Engineer: The target is the R-phycoerythrin beta subunit (cpeB): MTVSKSNQILSNDRDLENISNKNIEDIKEFINTANSRLDAIDSITNNSHAIAADAVTAMICENQDSVNTKISLDTTNKMSVCLRDGEIILRIVSYLLISDDESVLSKNCLKDLKNTYLALGVPLKNAIRVFELMRDATISDLKSTVNSMKGEKEFLSDLISNTEFQFERIINLLR

The starting binder is this nanobody: QLQLVESGGGLVQPGGSLRLSCEASGSTFSSYTMAWYRQAPGKQRELVAFISTGGPTNYADSVKGRFTISRDNAKNTVYLQMNSLRPEDTAIYYCAAVTWEGYEVFEHWGKGTPVTVSS

Co-folded model of the target and the binder:
Amino acid sequence: MTVSKSNQILSNDRDLENISNKNIEDIKEFINTANSRLDAIDSITNNSHAIAADAVTAMICENQDSVNTKISLDTTNKMSVCLRDGEIILRIVSYLLISDDESVLSKNCLKDLKNTYLALGVPLKNAIRVFELMRDATISDLKSTVNSMKGEKEFLSDLISNTEFQFERIINLLR
Amino acid sequence: QLQLVESGGGLVQPGGSLRLSCEASGSTFSSYTMAWYRQAPGKQRELVAFISTGGPTNYADSVKGRFTISRDNAKNTVYLQMNSLRPEDTAIYYCAAVTWEGYEVFEHWGKGTPVTVSS
């Protein structure tokens, strides 16, 4: 258990207690599925720079439309803010996928993200696009991580749906 | 410093196919987003397709369903398979590589390979 370790430990202890009436094989399957799901979510945090960097890069590539255009210094400075915030957002999404503790959205100043970007001159349309691309890259990372696992992978559809939900909530803060 | 060399361009009839290759020299190819751009005479350079470090791809609407981008990190090579070619695909095709080192972005461009689609 590597993500939100204290919550994981408490949750695992409670889950084992709640399933004490199942046979040993059912208990082992439950634990193995939970560990595999948590390992897939932990991959988001471990790859957070790569996922965020890919998303910002993809947005930049989409917006280049001139043979002599280089990434301007001003654009690079503004988009590096999106890269740094993207890494933080990926950690928050990982936490939300495990805990459903919605208070983290207000505690981490995400509620003010739109006003912060307006003050810094970050174009909201570009920031929204970055976070949409991060959602897609995160789903790709989950699929790759889960596909490399042995055993049944029925939880992947639920992970994808929850990931889409959490990203939509965060993106709506910019709308 | 990453250097990019495109190949596989040429003359082809409408409806034909070409496969472009872009070989990178230098380290860390796997950390780059690889992209193909094109520039027709008298027009601005436009994105054709890109492939992220993790594998996700994106295509311009004008080439979706006809072009496929792929990469082989073991060979430090990105490919553009171009099928069902049309005269409007005539352009110089450029390979580009983009990466972040920390919070700084770096980009590299090839010299381009010409593609002509005509009868």

Where does it sit?

Analyst: On a mostly helical surface that includes the target's Asp54, Thr57, Glu62 and Leu83, plus a loop carrying Gln64 and Ile71. Numbering is sequential along each chain, not by an antibody scheme. All structures and binding outcomes here are computed predictions, not assay measurements.

Engineer: Give a verdict on Asn58Ser, Trp100Pro and Gly102Tyr together: tighter, looser or the same?

Analyst: Predicted to be far looser, so the start remains the incumbent. The binder's Trp100, in CDR3, lies against the target's Ala53, Val56, Ser80 and Leu83 and hydrogen-bonds to Thr57. Asn58 in CDR2 and Gly102 in CDR3 only graze the target. The variant cannot be placed reliably. Losing the large aromatic ring is a plausible cause, but the three swaps are not separated.

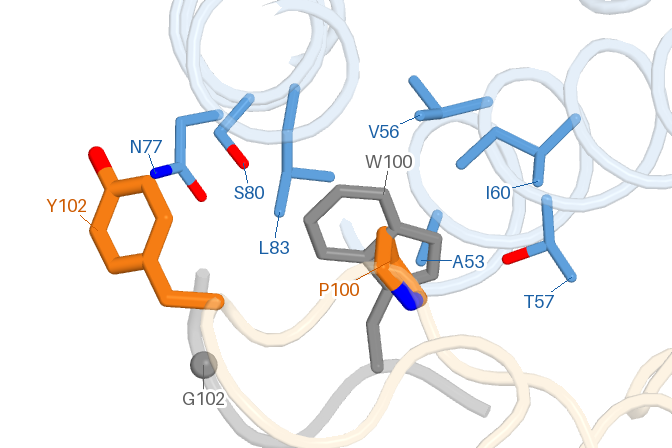
Trp100Pro and Gly102Tyr near target Ala53, Val56, Thr57 and Leu83, with old side chains gray, new ones orange and target residues blue. Here and below, any dashes link polar atoms that lie close in one sampled model; the text follows the consensus of the predictions, so the two can differ.

Engineer: Rate Pro56Val in CDR2: helps, hurts or neutral?

Analyst: It hurts predicted binding. Proline brushes the target's Ser140, while valine rests on Ala137. Some contacts appear elsewhere, but the binder's Phe50 leaves target Cys61, which may contribute to the loss.

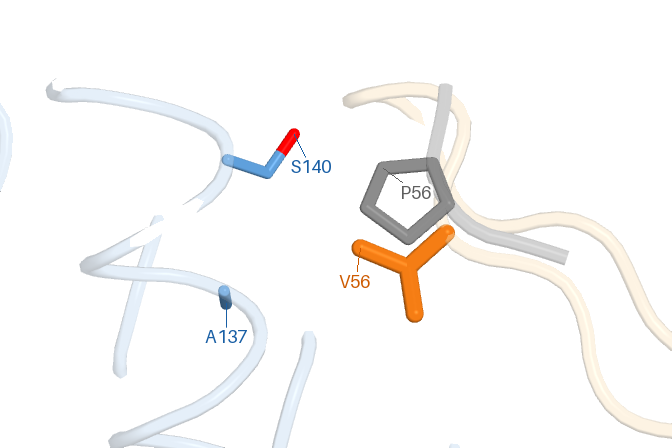
Pro56Val beside target Ala137 and Ser140.

Engineer: Should Pro56Leu bind worse than the incumbent?

Analyst: No, it is predicted to bind slightly better, and it becomes the incumbent. Leucine reaches the target's Asp136, and the binder's Ser52 and Thr53 gain hydrogen bonds to target Asp54. The longer side chain may help seat this loop.

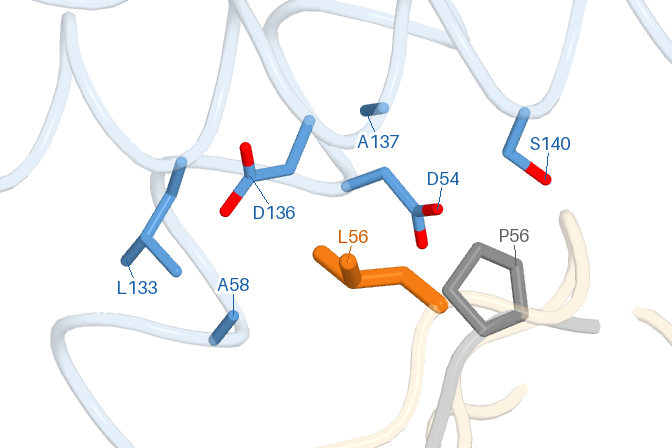
Pro56Leu with target Asp54, Asp136, Ala137 and Ser140.

Engineer: Would Val98Ile in CDR3 hurt the binder's grip?

Analyst: No, predicted binding holds steady, and valine stays. Valine touches the target's Thr57 and Cys61, whereas isoleucine keeps only Thr57. The extra carbon finds no new partner, and hydrogen bonds elsewhere are both gained and lost.

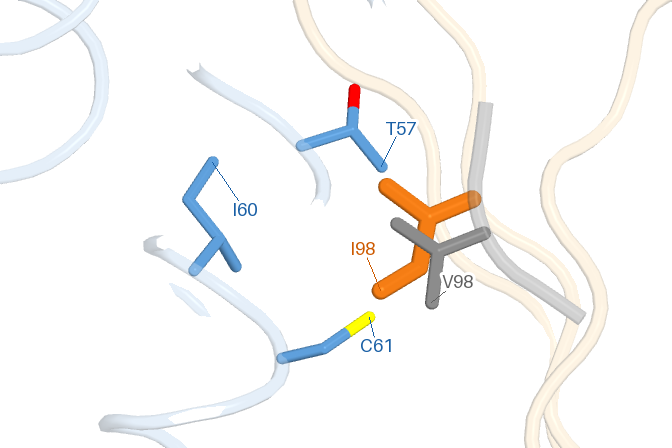
Val98Ile near target Thr57, Ile60 and Cys61.

Engineer: Would you expect Val105Leu in CDR3 to destabilise the complex?

Analyst: No, the complex is predicted to be more stable, and the swap is kept. Both side chains lean on the target's Ile71, so that contact alone doesn't explain it. Leucine may settle the loop differently: the binder's Gly102 backbone gains a hydrogen bond to target His49, and its Tyr103 now presses against target Glu87.

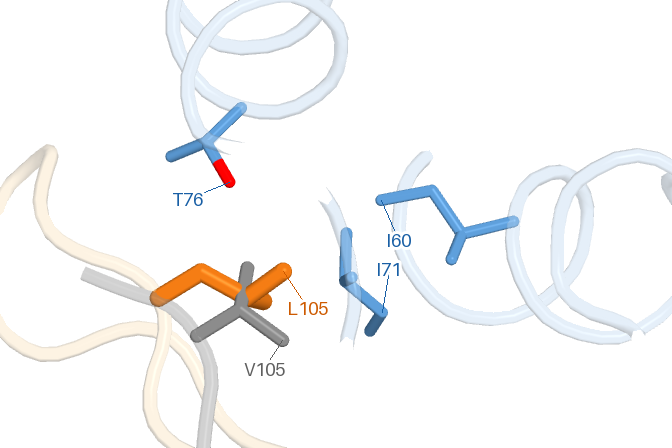
Val105Leu among target Ile60, Ile71 and Thr76.

Engineer: True or false: Tyr103Ile in CDR3 changes binding very little.

Analyst: False; modelled binding deteriorates. Tyrosine lies along the target's Leu83, Arg84 and Glu87 and hydrogen-bonds to that glutamate. Isoleucine, shorter and without a hydroxyl, only skims Ser80, Leu83 and Arg84. Reach and polarity probably both matter, and tyrosine stays.

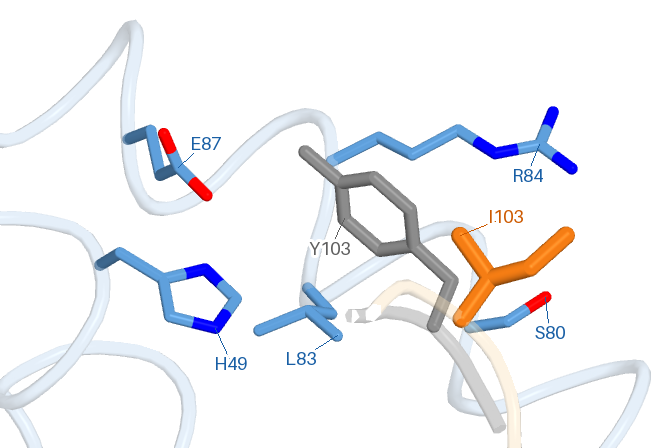
Tyr103Ile with target Ser80, Leu83, Arg84 and Glu87.

Engineer: Your verdict on Phe50Trp in CDR2: tighter, looser or the same?

Analyst: Tighter, by prediction, making it the incumbent. Tryptophan keeps phenylalanine's contacts with the target's Ala58, Cys61 and Glu62, extends to Leu133 and hydrogen-bonds to Glu62. A larger ring bearing an NH donor seems to suit this nonpolar patch with an acidic edge, despite hydrogen bonds lost elsewhere.

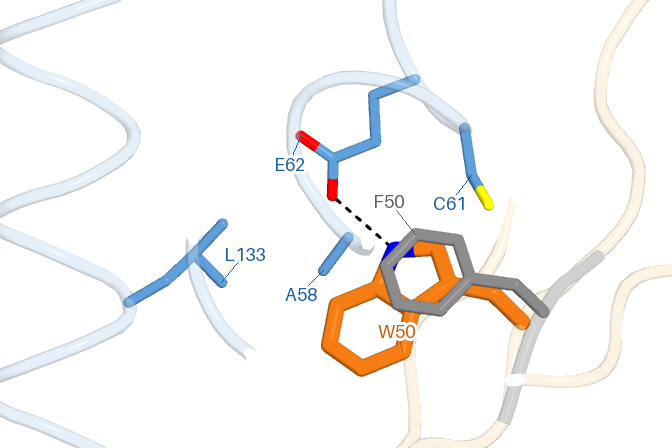
Phe50Trp with target Ala58, Cys61, Glu62 and Leu133.

Engineer: How do you rate Ser52Glu, also in CDR2?

Analyst: It hurts computed binding and is dropped. Serine scarcely meets the target's Asp54. Glutamate contacts both Asp54 and Ala58, but puts a negative charge beside the aspartate's, and repulsion probably outweighs the added contact.

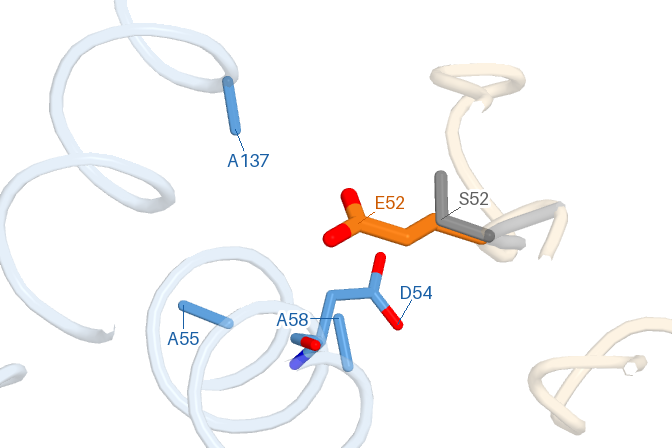
Ser52Glu near target Asp54 and Ala58.

Engineer: Should Glu107Trp in CDR3 bind worse than the incumbent?

Analyst: No, it is predicted to bind about the same, so glutamate stays. Glutamate touches the target's Ile71 and hydrogen-bonds to its backbone. Tryptophan gives up that bond but covers Ile60, Cys61 and Ile71, apparently an even trade.

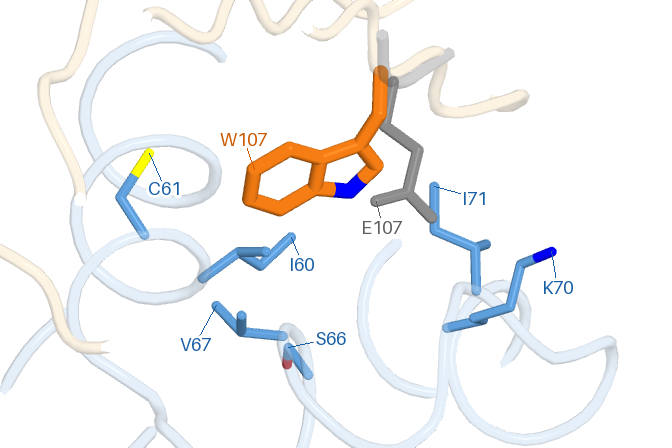
Glu107Trp beside target Ile60, Cys61 and Ile71.

Engineer: Would Ser52Leu weaken the grip?

Analyst: No, binding is expected to hold steady. Leucine sits against the target's Asp54 without adding charge, and the binder's Thr33 gains a hydrogen bond to that aspartate. This is not enough to displace the incumbent.

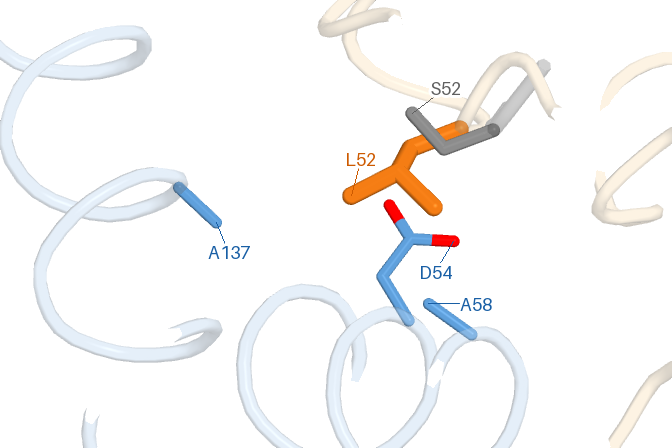
Ser52Leu with target Asp54, Ala58 and Ala137.

Engineer: Would you expect Ser52Val to destabilise the complex?

Analyst: No, the modelled complex is slightly stabilised, and valine is carried forward. Like leucine, it contacts the target's Asp54 more fully than serine, and its compact shape may fit better. Meanwhile, the hydrogen bond to target Thr57 passes from the binder's Trp100 to its Thr33.

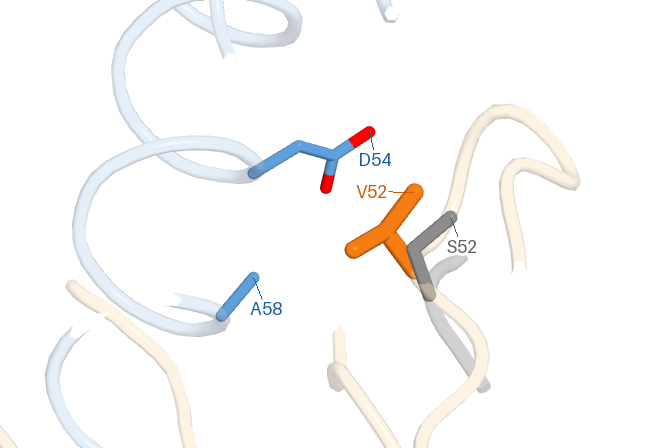
Ser52Val beside target Asp54 and Ala58.

Engineer: True or false: Gly54Leu in CDR2 changes binding very little.

Analyst: True, as predicted, so glycine stays. Either residue hydrogen-bonds through its backbone to the target's Asp54. Leucine adds contacts with target Asn47, Ala50 and Ile51, but the binder's Tyr103 comes away from target Ser80 and Leu83, perhaps cancelling the gain.

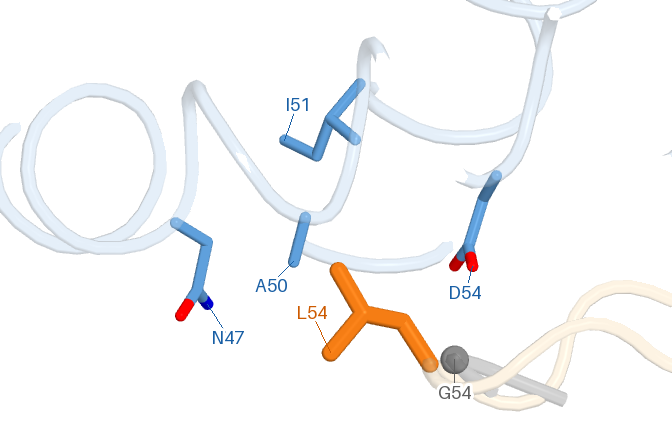
Gly54Leu with target Asn47, Ala50, Ile51 and Asp54.

Engineer: And Thr53His in CDR2: tighter, looser or the same?

Analyst: About the same in the prediction, and threonine stays. Histidine keeps the backbone hydrogen bond to the target's Asp54 but loses threonine's side-chain bond and packing there. New contacts from the binder's framework Arg45 to target Gln64 and Asp65 may compensate.

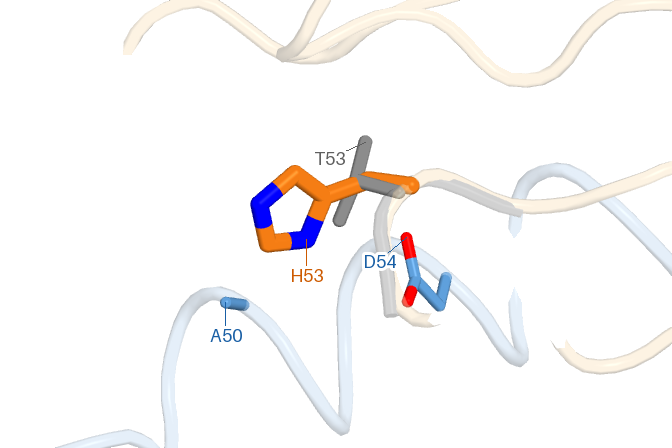
Thr53His near target Ala50 and Asp54.

Engineer: Rate Leu56Val: helps, hurts or neutral?

Analyst: Neutral for predicted binding, so leucine stays. Leucine now touches the target's Asp136 and Ala137, and valine only Ala137. Valine fares worse than proline in the starting design yet matches leucine here, so its effect probably depends on the surrounding residues.

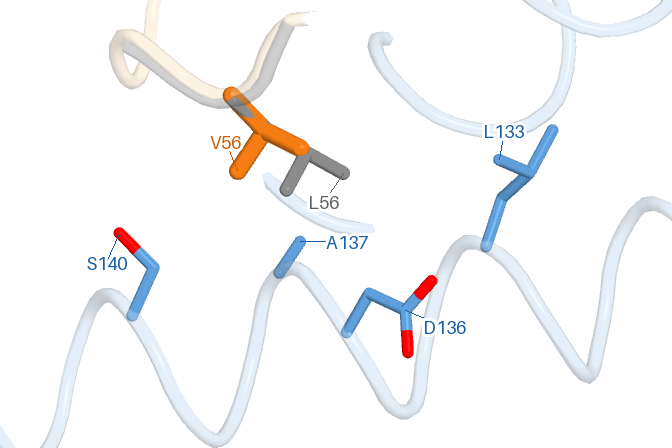
Leu56Val with target Leu133, Asp136, Ala137 and Ser140.

Engineer: Which variant comes out best overall?

Analyst: The one carrying Phe50Trp, Ser52Val, Pro56Leu and Val105Leu. It is predicted to bind far better than the start, with a confidently modelled interface: QLQLVESGGGLVQPGGSLRLSCEASGSTFSSYTMAWYRQAPGKQRELVAWIVTGGLTNYADSVKGRFTISRDNAKNTVYLQMNSLRPEDTAIYYCAAVTWEGYELFEHWGKGTPVTVSS

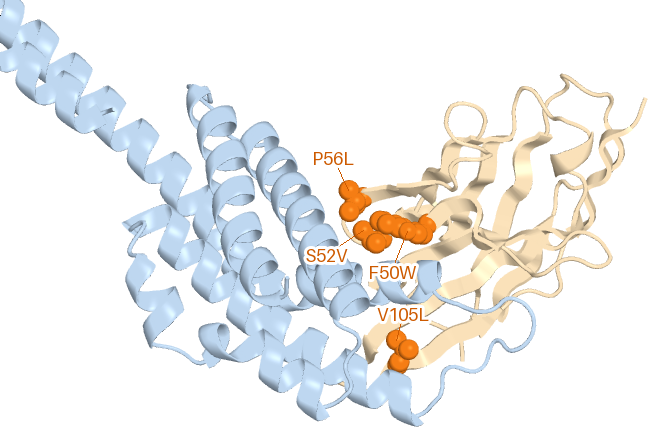
The whole final complex, with the target pale blue, the binder pale orange and side chains that differ from the start as orange spheres.

Engineer: So what does this target want from a binder?

Analyst: The predictions favor aromatic side chains on the helices: binder Trp50 against target Glu62 and Leu133, binder Trp100 between target Val56 and Leu83, and binder Tyr103 along target Leu83 and Arg84. Around these they favor leucine at binder position 105, by target Ile71, and more mildly valine at 52 and leucine at 56. The CDR2 backbone holds target Asp54 through hydrogen bonds.

They disfavor a negative charge at binder position 52, isoleucine at 103, and the combined swap that puts proline at 100. The larger side chains tried at 53, 54, 98 and 107 are tolerated but bring no clear predicted gain.